Biochemist: The target is a globin from Actinomycetota, with this sequence: MTSLPFHPTGPDRSFYDRVGGRATFERLVREFYRGVAEDPLLRPMYPEEDLEGAIQRLTGFLEQYWGGPTTYSQERGHPRLRMRHLPFRVDFAARDAWLAHMRAAVDALQADGTLSPADEHQLWDYLERAAHAMVNAPSAP

The starting minibinder is: SYEDMSDEEILEEFFELLDEFPRANSGSDELGLAFIMASSIEDIERIGEVLRKYYQKNYWENQ

Folding the sequences together gives this model.
């Protein structure tokens, strides 16, 4: 069965379908985490020994937001005790590093023709505004 | 939409989702949860504002 998301022929296709579906979001997220893996500021914020779990989670979150499957919401487990001691600190430096890696990932998708200029603008605008919105800590003095 | 919800209601929903999502354990997971809760960027901005006030008051303010 050939996937219709790679041949945008309908006027009401979601952004997800229009840009190529999960493969596109996974490529974006893998490019992003390639940068994070080498970033001495961001890498320590991920407790995992390898980033595959983080990759799959962010891919699922993004695909759901942009009109893809709601699998991640439907896979929610039973409530469990919270296990973190402190919230994740996201200050201005973390935001800027996060955005730099996302910029590089979006550039890669644009360079290979995956994202049209309009789709790139739409995606980047949301990523930038979301990163600004999720800052939760003041900068260190 | 979160326009009509109180800050407390938004916090309750966010932390309930965080507790329910398997393996959520990083700052990117918190942003991802905002993506799940939201149907628009304005929702994400409201959620972020609420979380920022909560975290600043309860964790980052050193007054």
């Amino acid at each position: 069965m050939t996937s219709l998301p790679f041949h945008p022929t309908g006027p009401d296709r979601s952004f997800y379908d229009r840009v190529g579906g999960r493969a596109t979001f996974e490529r974006l997220v893998r490019e992003f985490y390639r940068g994070v893996a080498e970033d001495p500021l961001l890498r320590p914020m991920y407790p995992e020994e390898d980033l595959e779990g983080a990759i799959q989670r962010l891919t699922g979150f993004l695909e759901q937001y942009w009109g893809g499957p709601t699998t991640y919401s439907q896979e929610r487990g039973h409530p469990r005790l919270r296990m973190r001691h402190l919230p994740f600190r996201v200050d201005f430096a973390a935001r800027d590093a996060w955005l730099a890696h996302m910029r590089a990932a979006v550039d890669a998708l644009q360079a290979d023709g995956t994202l049209s200029p309009a789709d790139e603008h739409q995606l980047w605008d949301y990523l930038e505004r979301a990163a600004h919105a999720m800052v939760n800590a003041p900068s260190a003095p | 939409s979160y326009e009509d919800m109180s800050d407390e209601e938004i916090l309750e929903e966010f932390f309930e989702l965080l507790d329910e999502f398997p393996r959520a354990n990083s700052g990117s997971d918190e942003l991802g949860l905002a993506f799940i809760m939201a149907s628009s960027i304005e929702d994400i901005e409201r959620i972020g504002e609420v979380l920022r006030k909560y975290y600043q008051k309860n964790y980052w303010e050193n007054q």

Structural biologist: All the structures and outcomes here are computed, by judging the interface in predicted complexes, and none is measured.

Biochemist: What does W60I, in the binder's third helix, do?

Structural biologist: It is predicted to weaken binding. The tryptophan lies against the target's P87, R89, A137 and P138 and hydrogen-bonds to the backbone of N136. With isoleucine, the binder has no reliable placement. Presumably the smaller side chain cannot span both target loops, and it has no hydrogen-bond donor. The starting design remains the incumbent.

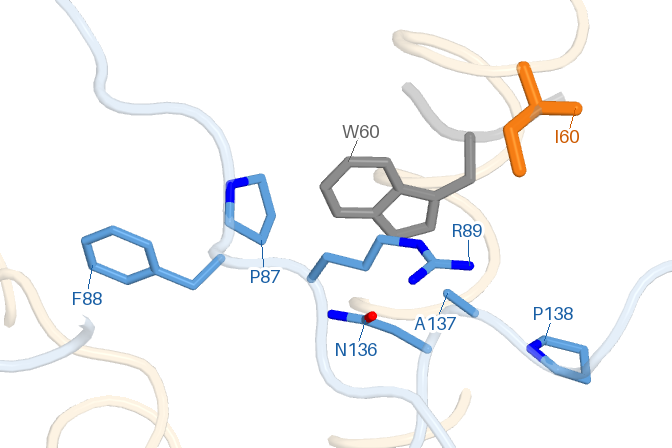
W60I, with the old side chain in gray, the new one in orange, and target residues P87, R89, N136, A137 and P138 in blue. Here and below, any dashes link polar atoms that lie close in one sampled model; the discussion ignores those that don't recur across predictions.

Biochemist: And R52K, in the same helix?

Structural biologist: That candidate comes out far behind in the prediction. Arginine hydrogen-bonds to the target backbone at A133 and V135 and rests against N136, whereas the lysine complex is too uncertain to interpret. Both are positive, so I infer that arginine's reach and multiple donors matter more than charge alone.

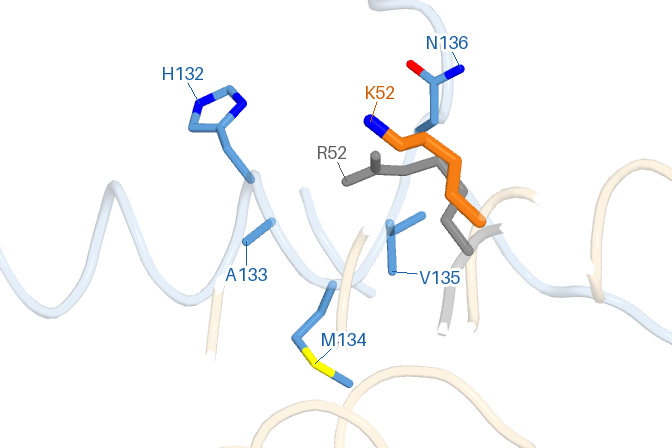
R52K beside target residues H132 through N136.

Biochemist: How does Y55N fare?

Structural biologist: Predicted affinity is much lower. From the third helix, the tyrosine touches the target's P87 and N136. Asparagine yields no convincing complex, perhaps because it is too short to fill the space between them.

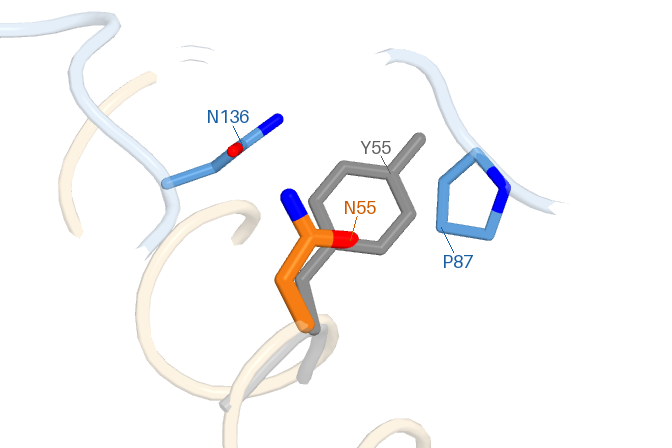
Y55N overlaid on the earlier design's pose, with target residues P87 and N136.

Biochemist: What about L33F in the second helix together with I44T in the third?

Structural biologist: The modelled interaction gets much weaker. The binder's L33 only grazes target F61, while its I44 sits against target A130. Threonine may give up useful hydrophobic surface, or phenylalanine may crowd its neighbours, but the new arrangement is uncertain and I cannot separate the two effects.

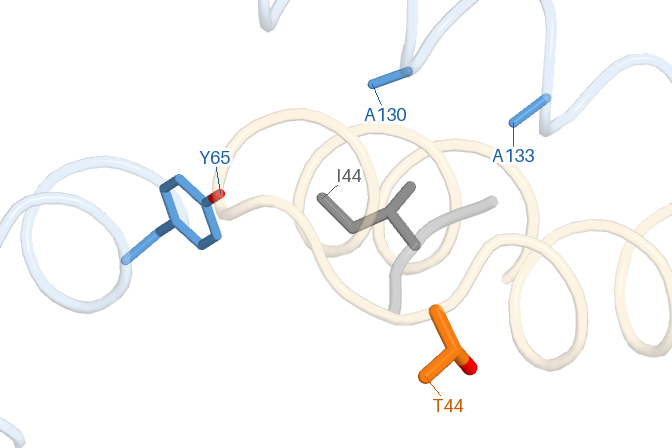
I44T superimposed on the earlier design's pose, near target residues Y65, A130 and A133.

Biochemist: Next is A38G, in the loop between those helices.

Structural biologist: It is inferior by the score. Alanine makes only glancing contact with target Y65, and the glycine candidate cannot be placed with confidence, so the contacts explain little. Glycine might make the loop too flexible.

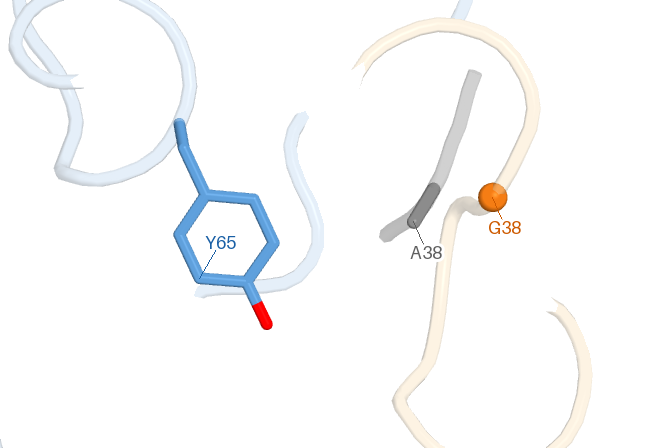
A38G next to target residue Y65.

Biochemist: What happens with I44W alone?

Structural biologist: Predicted binding weakens sharply. Isoleucine fits against the target helix at A130, and with tryptophan no dependable bound arrangement emerges. A large, rigid ring probably does not fit where the two helices meet.

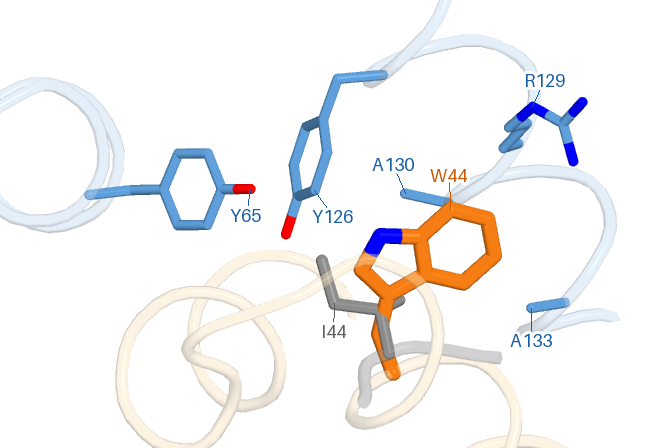
I44W among target residues Y65, Y126, R129, A130 and A133.

Biochemist: Back at binder position 55, how does Y55F compare?

Structural biologist: It falls far behind the incumbent in the prediction. Phenylalanine keeps the ring that meets target P87 and N136, yet the complex becomes uncertain. Taken with Y55N, this suggests that the position needs the whole tyrosine, although no listed contact explains why the hydroxyl matters.

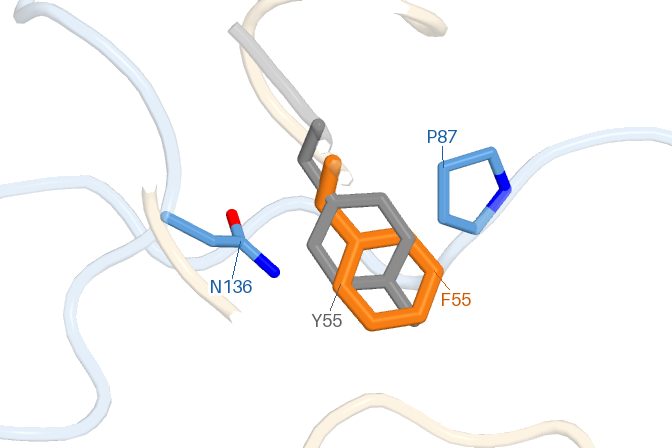
Y55F laid onto the earlier design's pose, beside target residues P87 and N136.

Biochemist: And G32L, in the second helix?

Structural biologist: This one is far inferior by the score. Glycine just brushes target F61, and leucine leaves the binder without a settled position. Glycine's value may lie in taking up so little room that the helix can approach closely.

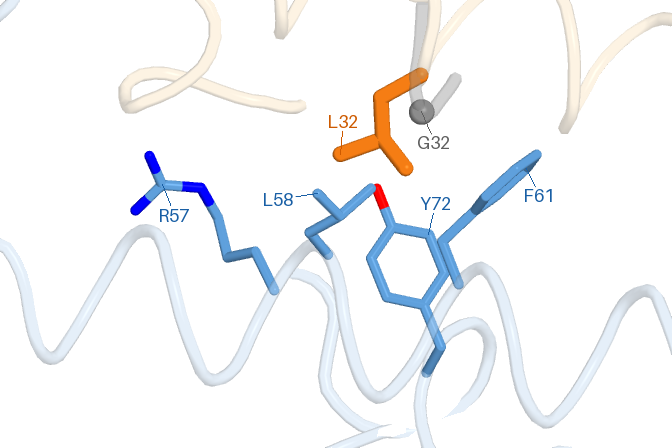
G32L with target residues R57, L58, F61 and Y72.

Biochemist: One residue earlier, what does L31D do?

Structural biologist: It lowers predicted affinity greatly. Leucine nestles against the target's W98, A130 and M134, a hydrophobic patch. There is no trustworthy structure for the aspartate complex, but burying a carboxylate there would probably mean stripping away its water with little compensation.

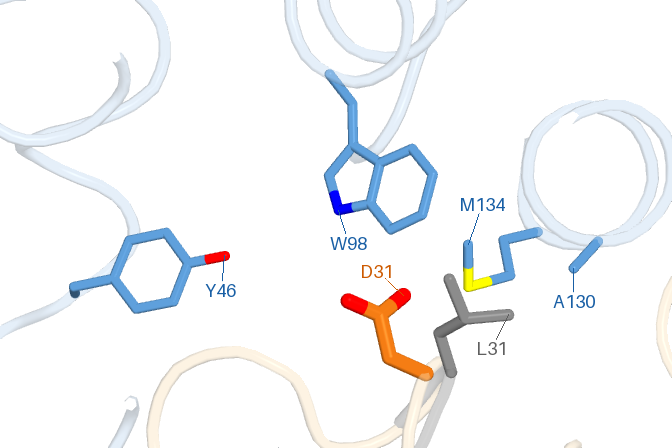
L31D amid target residues Y46, W98, A130 and M134.

Biochemist: How about D29A, also in the second helix?

Structural biologist: The modelled interaction becomes far weaker. The aspartate lies against target R57 and forms a salt bridge with it. Alanine cannot supply that charge pairing, which may be why its candidate has no well-defined way of docking.

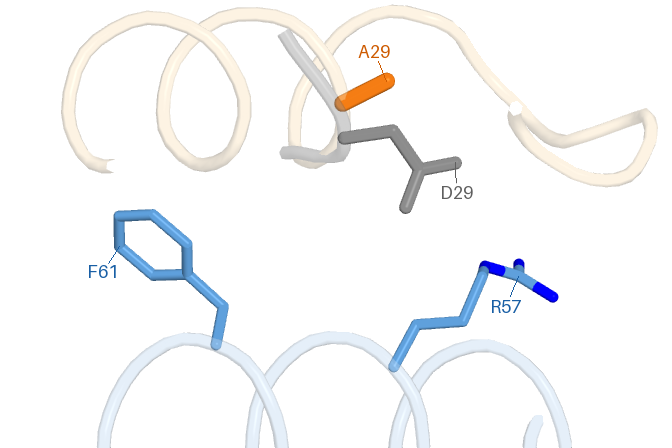
D29A near target residues R57 and F61.

Biochemist: What is the result for L31N?

Structural biologist: A large drop in predicted affinity, again with an unresolved complex. Asparagine is neutral, so charge alone is unlikely to explain the L31D result. Both replacements suggest that the target's W98, A130 and M134 favor a nonpolar partner.

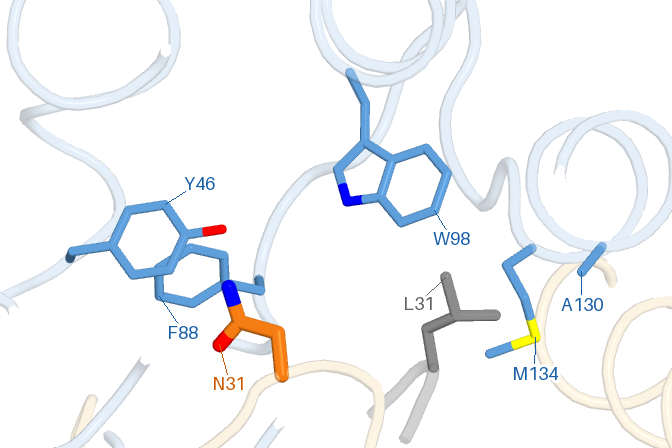
L31N overlaid on the earlier design's pose, with target residues Y46, F88, W98, A130 and M134.

Biochemist: And G27P, at the start of the second helix?

Structural biologist: It is predicted to strengthen binding. Glycine scarcely reaches target F88, whereas proline engages M45, Y46, F88 and V90. Its ring plausibly fills a hydrophobic recess, and its restricted backbone suits the first turn of a helix. Elsewhere, binder A34 loses contact with target M134, and binder Y59 with target L86. This candidate becomes the incumbent.

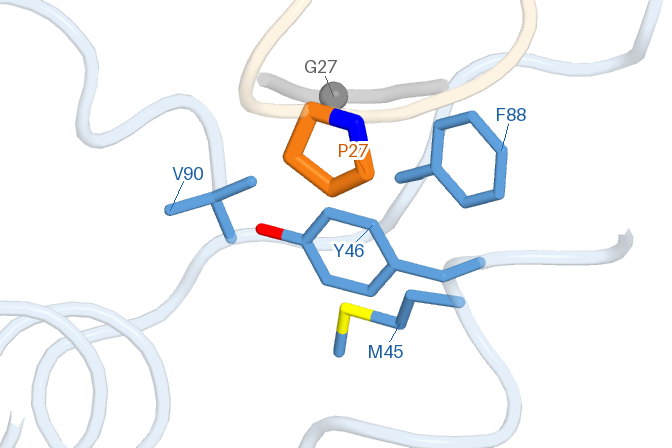
G27P among target residues M45, Y46, F88 and V90.

Biochemist: With that proline in place, what does N25K do?

Structural biologist: It comes out behind in the prediction. This loop asparagine contacts the target's P47 and E48 and hydrogen-bonds to R57, while lysine merely skims P47, H85 and F88. Binder S28 gains a hydrogen bond to target Y33 and binder A34 regains target M134, but binder W60 loses target P87. A short hydrogen-bond acceptor seems a better neighbour for the target's arginine than another positive charge, and N25 stays.

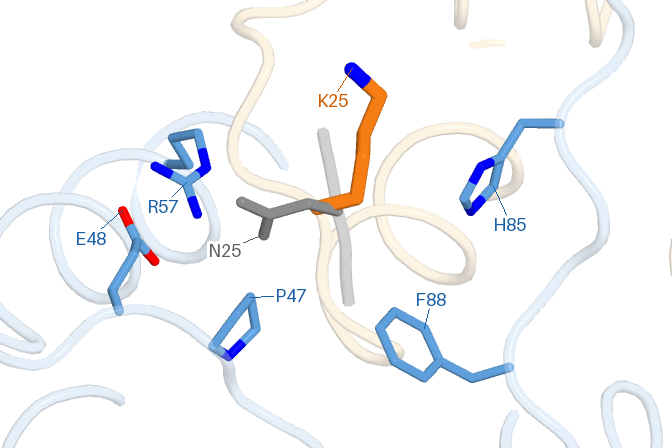
N25K with target residues P47, E48, R57, H85 and F88.

Biochemist: What about L17G, in the first helix?

Structural biologist: Predicted affinity is lower. Leucine hardly touches target R76, and glycine hardly touches target Y72. Farther away, binder L33 and F35 both lose target F61, and binder I41 loses its backbone hydrogen bond to target Y65, although binder S28 and A34 make the same gains as with N25K. Glycine may loosen the first helix and shift the rest. The leucine is kept.

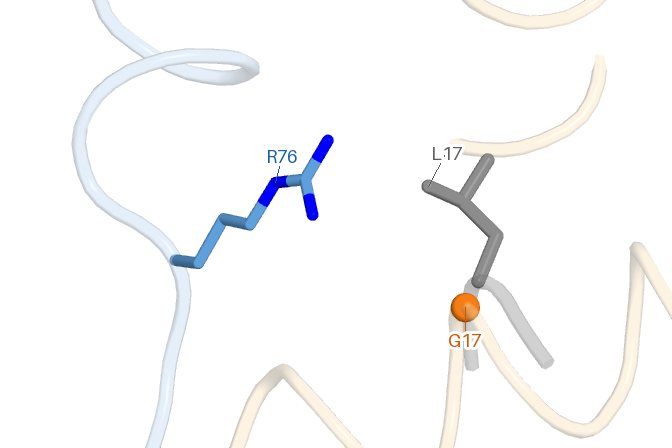
L17G near target residue R76.

Biochemist: How do D29Q and W60Y fare together?

Structural biologist: They are far inferior by the score, and give no credible bound structure. Glutamine lacks the charge for the salt bridge to target R57. Tyrosine may not reproduce tryptophan's broad contact with the target loops or its hydrogen bond to the N136 backbone. Either replacement, or both, could be responsible.

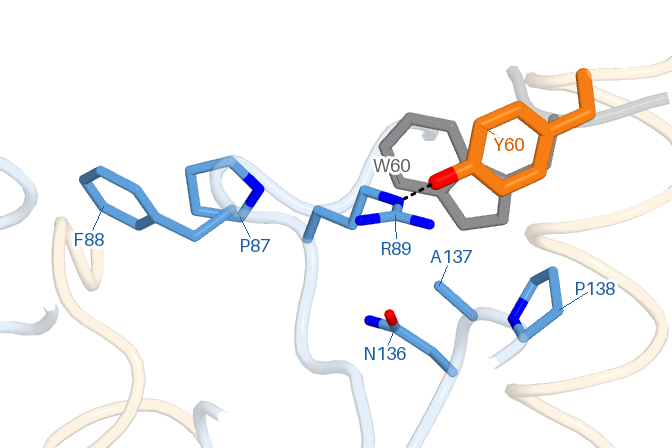
W60Y beside target residues P87 through R89 and N136 through P138.

Biochemist: And A34M, in the second helix?

Structural biologist: The modelled interaction gets stronger. In the incumbent, alanine has no consistent partner, while methionine reaches target A133, so its flexible, nonpolar chain probably closes a gap. Binder L17 also picks up target R76, and binder W60 picks up target F88. In exchange, binder I44 loses target Y126, and binder R52 loses its hydrogen bond to the target backbone at A133. A34M joins G27P in the incumbent.

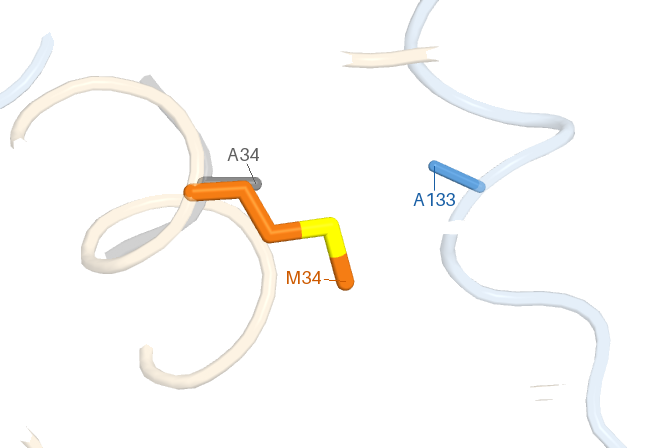
A34M next to target residue A133.

Biochemist: What happens when G32M is paired with A38Q?

Structural biologist: Predicted binding is much weaker. Methionine reaches the target's L58, F61 and Y72, while glutamine lacks even alanine's light touch on target Y65. Meanwhile binder L17, S28 and I41 lose their packing against target R76, Y46 and A130, respectively. The added bulk may displace the binder, though the blame cannot be assigned to one replacement. Neither is kept.

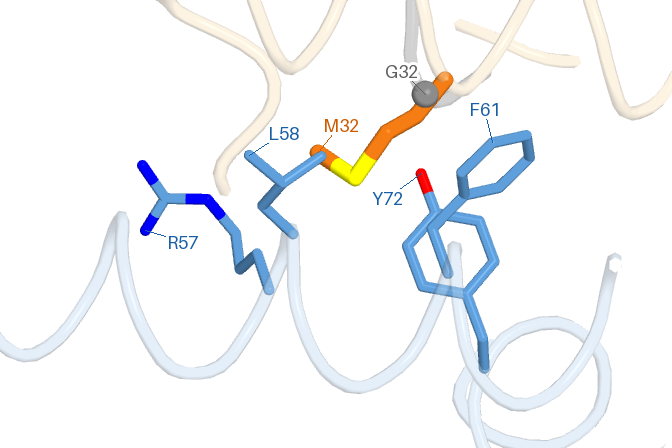
G32M among target residues R57, L58, F61 and Y72.

Biochemist: How about F21N, in the loop after the first helix, with Q56Y in the third?

Structural biologist: That pair comes out ahead in the prediction. Phenylalanine leans on target Y72 and R76; asparagine keeps the Y72 contact and adds a hydrogen bond to it. Glutamine only brushes the target's N136, A137 and P138, whereas tyrosine lies along them and hydrogen-bonds to the A137 backbone.

Binder L33, I36 and I44 also gain contacts with target Y72, Q64 and Y126, respectively, while the contacts that binder L17 and W60 gained with A34M disappear. Both new hydrogen bonds could help, so neither replacement gets sole credit. Both pass into the incumbent.

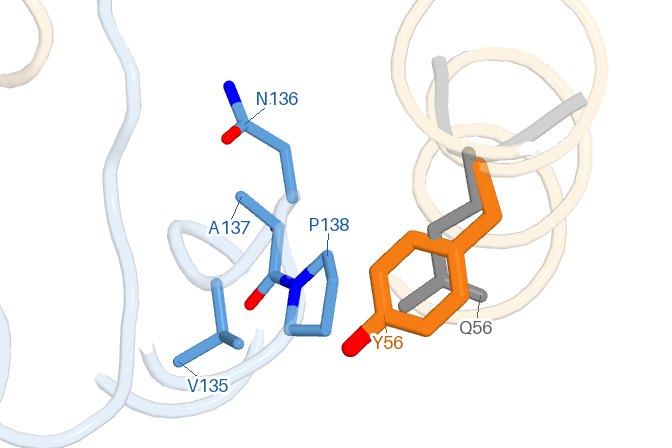
Q56Y alongside target residues V135 through P138.

Biochemist: What does G32Q do on that background?

Structural biologist: It makes the modelled interaction far weaker. Where glycine barely meets target F61, glutamine presses against L58 and F61 and hydrogen-bonds to Y72. But binder N21 loses both its packing and its hydrogen bond with target Y72, and binder D29 loses its packing against target R57. As with leucine, a side chain here seems to disrupt the surrounding fit, even when it makes contacts of its own. The glycine stays.

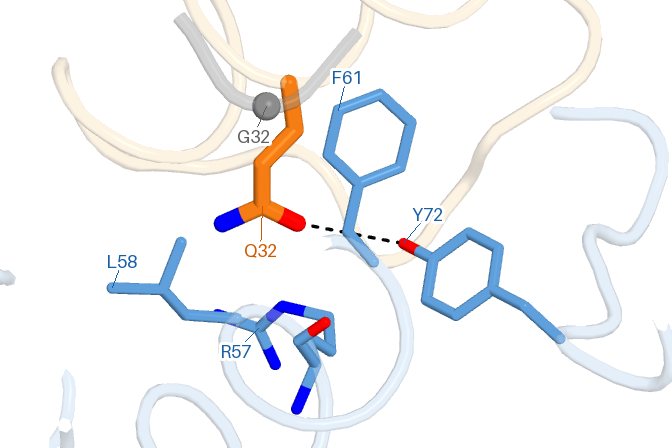
G32Q with target residues R57, L58, F61 and Y72.

Biochemist: Which candidate is best overall?

Structural biologist: The one carrying F21N, G27P, A34M and Q56Y, whose predicted affinity is far higher than the starting design's. Its sequence is: SYEDMSDEEILEEFFELLDENPRANSPSDELGLMFIMASSIEDIERIGEVLRKYYYKNYWENQ

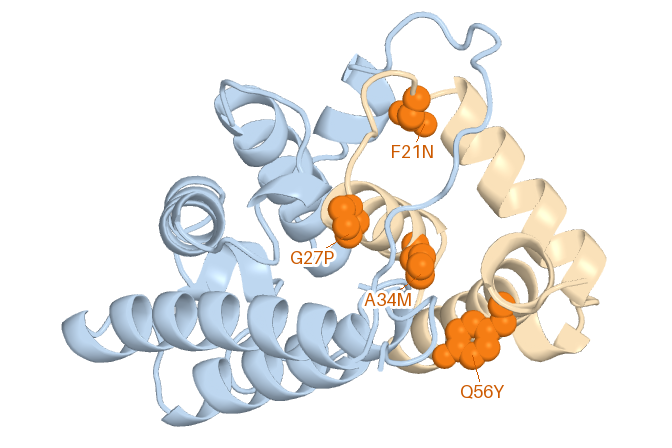
The whole final complex, with the target in pale blue, the binder in pale orange, and side chains that differ from the start as orange spheres.

Biochemist: So what does this target want from a binder?

Structural biologist: The predictions favor a closely fitted nonpolar centre. On the binder, that means proline at 27 against the target's M45, Y46, F88 and V90, leucine at 31 against its W98, A130 and M134, methionine at 34 reaching its A133, and isoleucine at 44 against its A130. Binder F35, I36 and I41 extend that surface, though no replacement tests them.

Around the centre, they favor specific polar partners: binder N25 and D29 for target R57, and arginine at 52 for the target backbone around V135. The target loops at P87 to R89 and N136 to P138 suit large aromatics, namely binder Y55 and W60, with Y56 and the more distant N21 supported only as a pair. Also modelled, but untested, are hydrogen bonds from binder S28 to target Y46 and W98, and salt bridges from binder D19, E20, E42 and E45 to target arginines.

The predictions disfavor polar residues at binder position 31, added bulk at 32 or 44, glycine at 17 or 38, lysine at 25, and loss of the acid at 29. Even the conservative-looking R52K and Y55F are costly, so they favor keeping arginine and tyrosine there.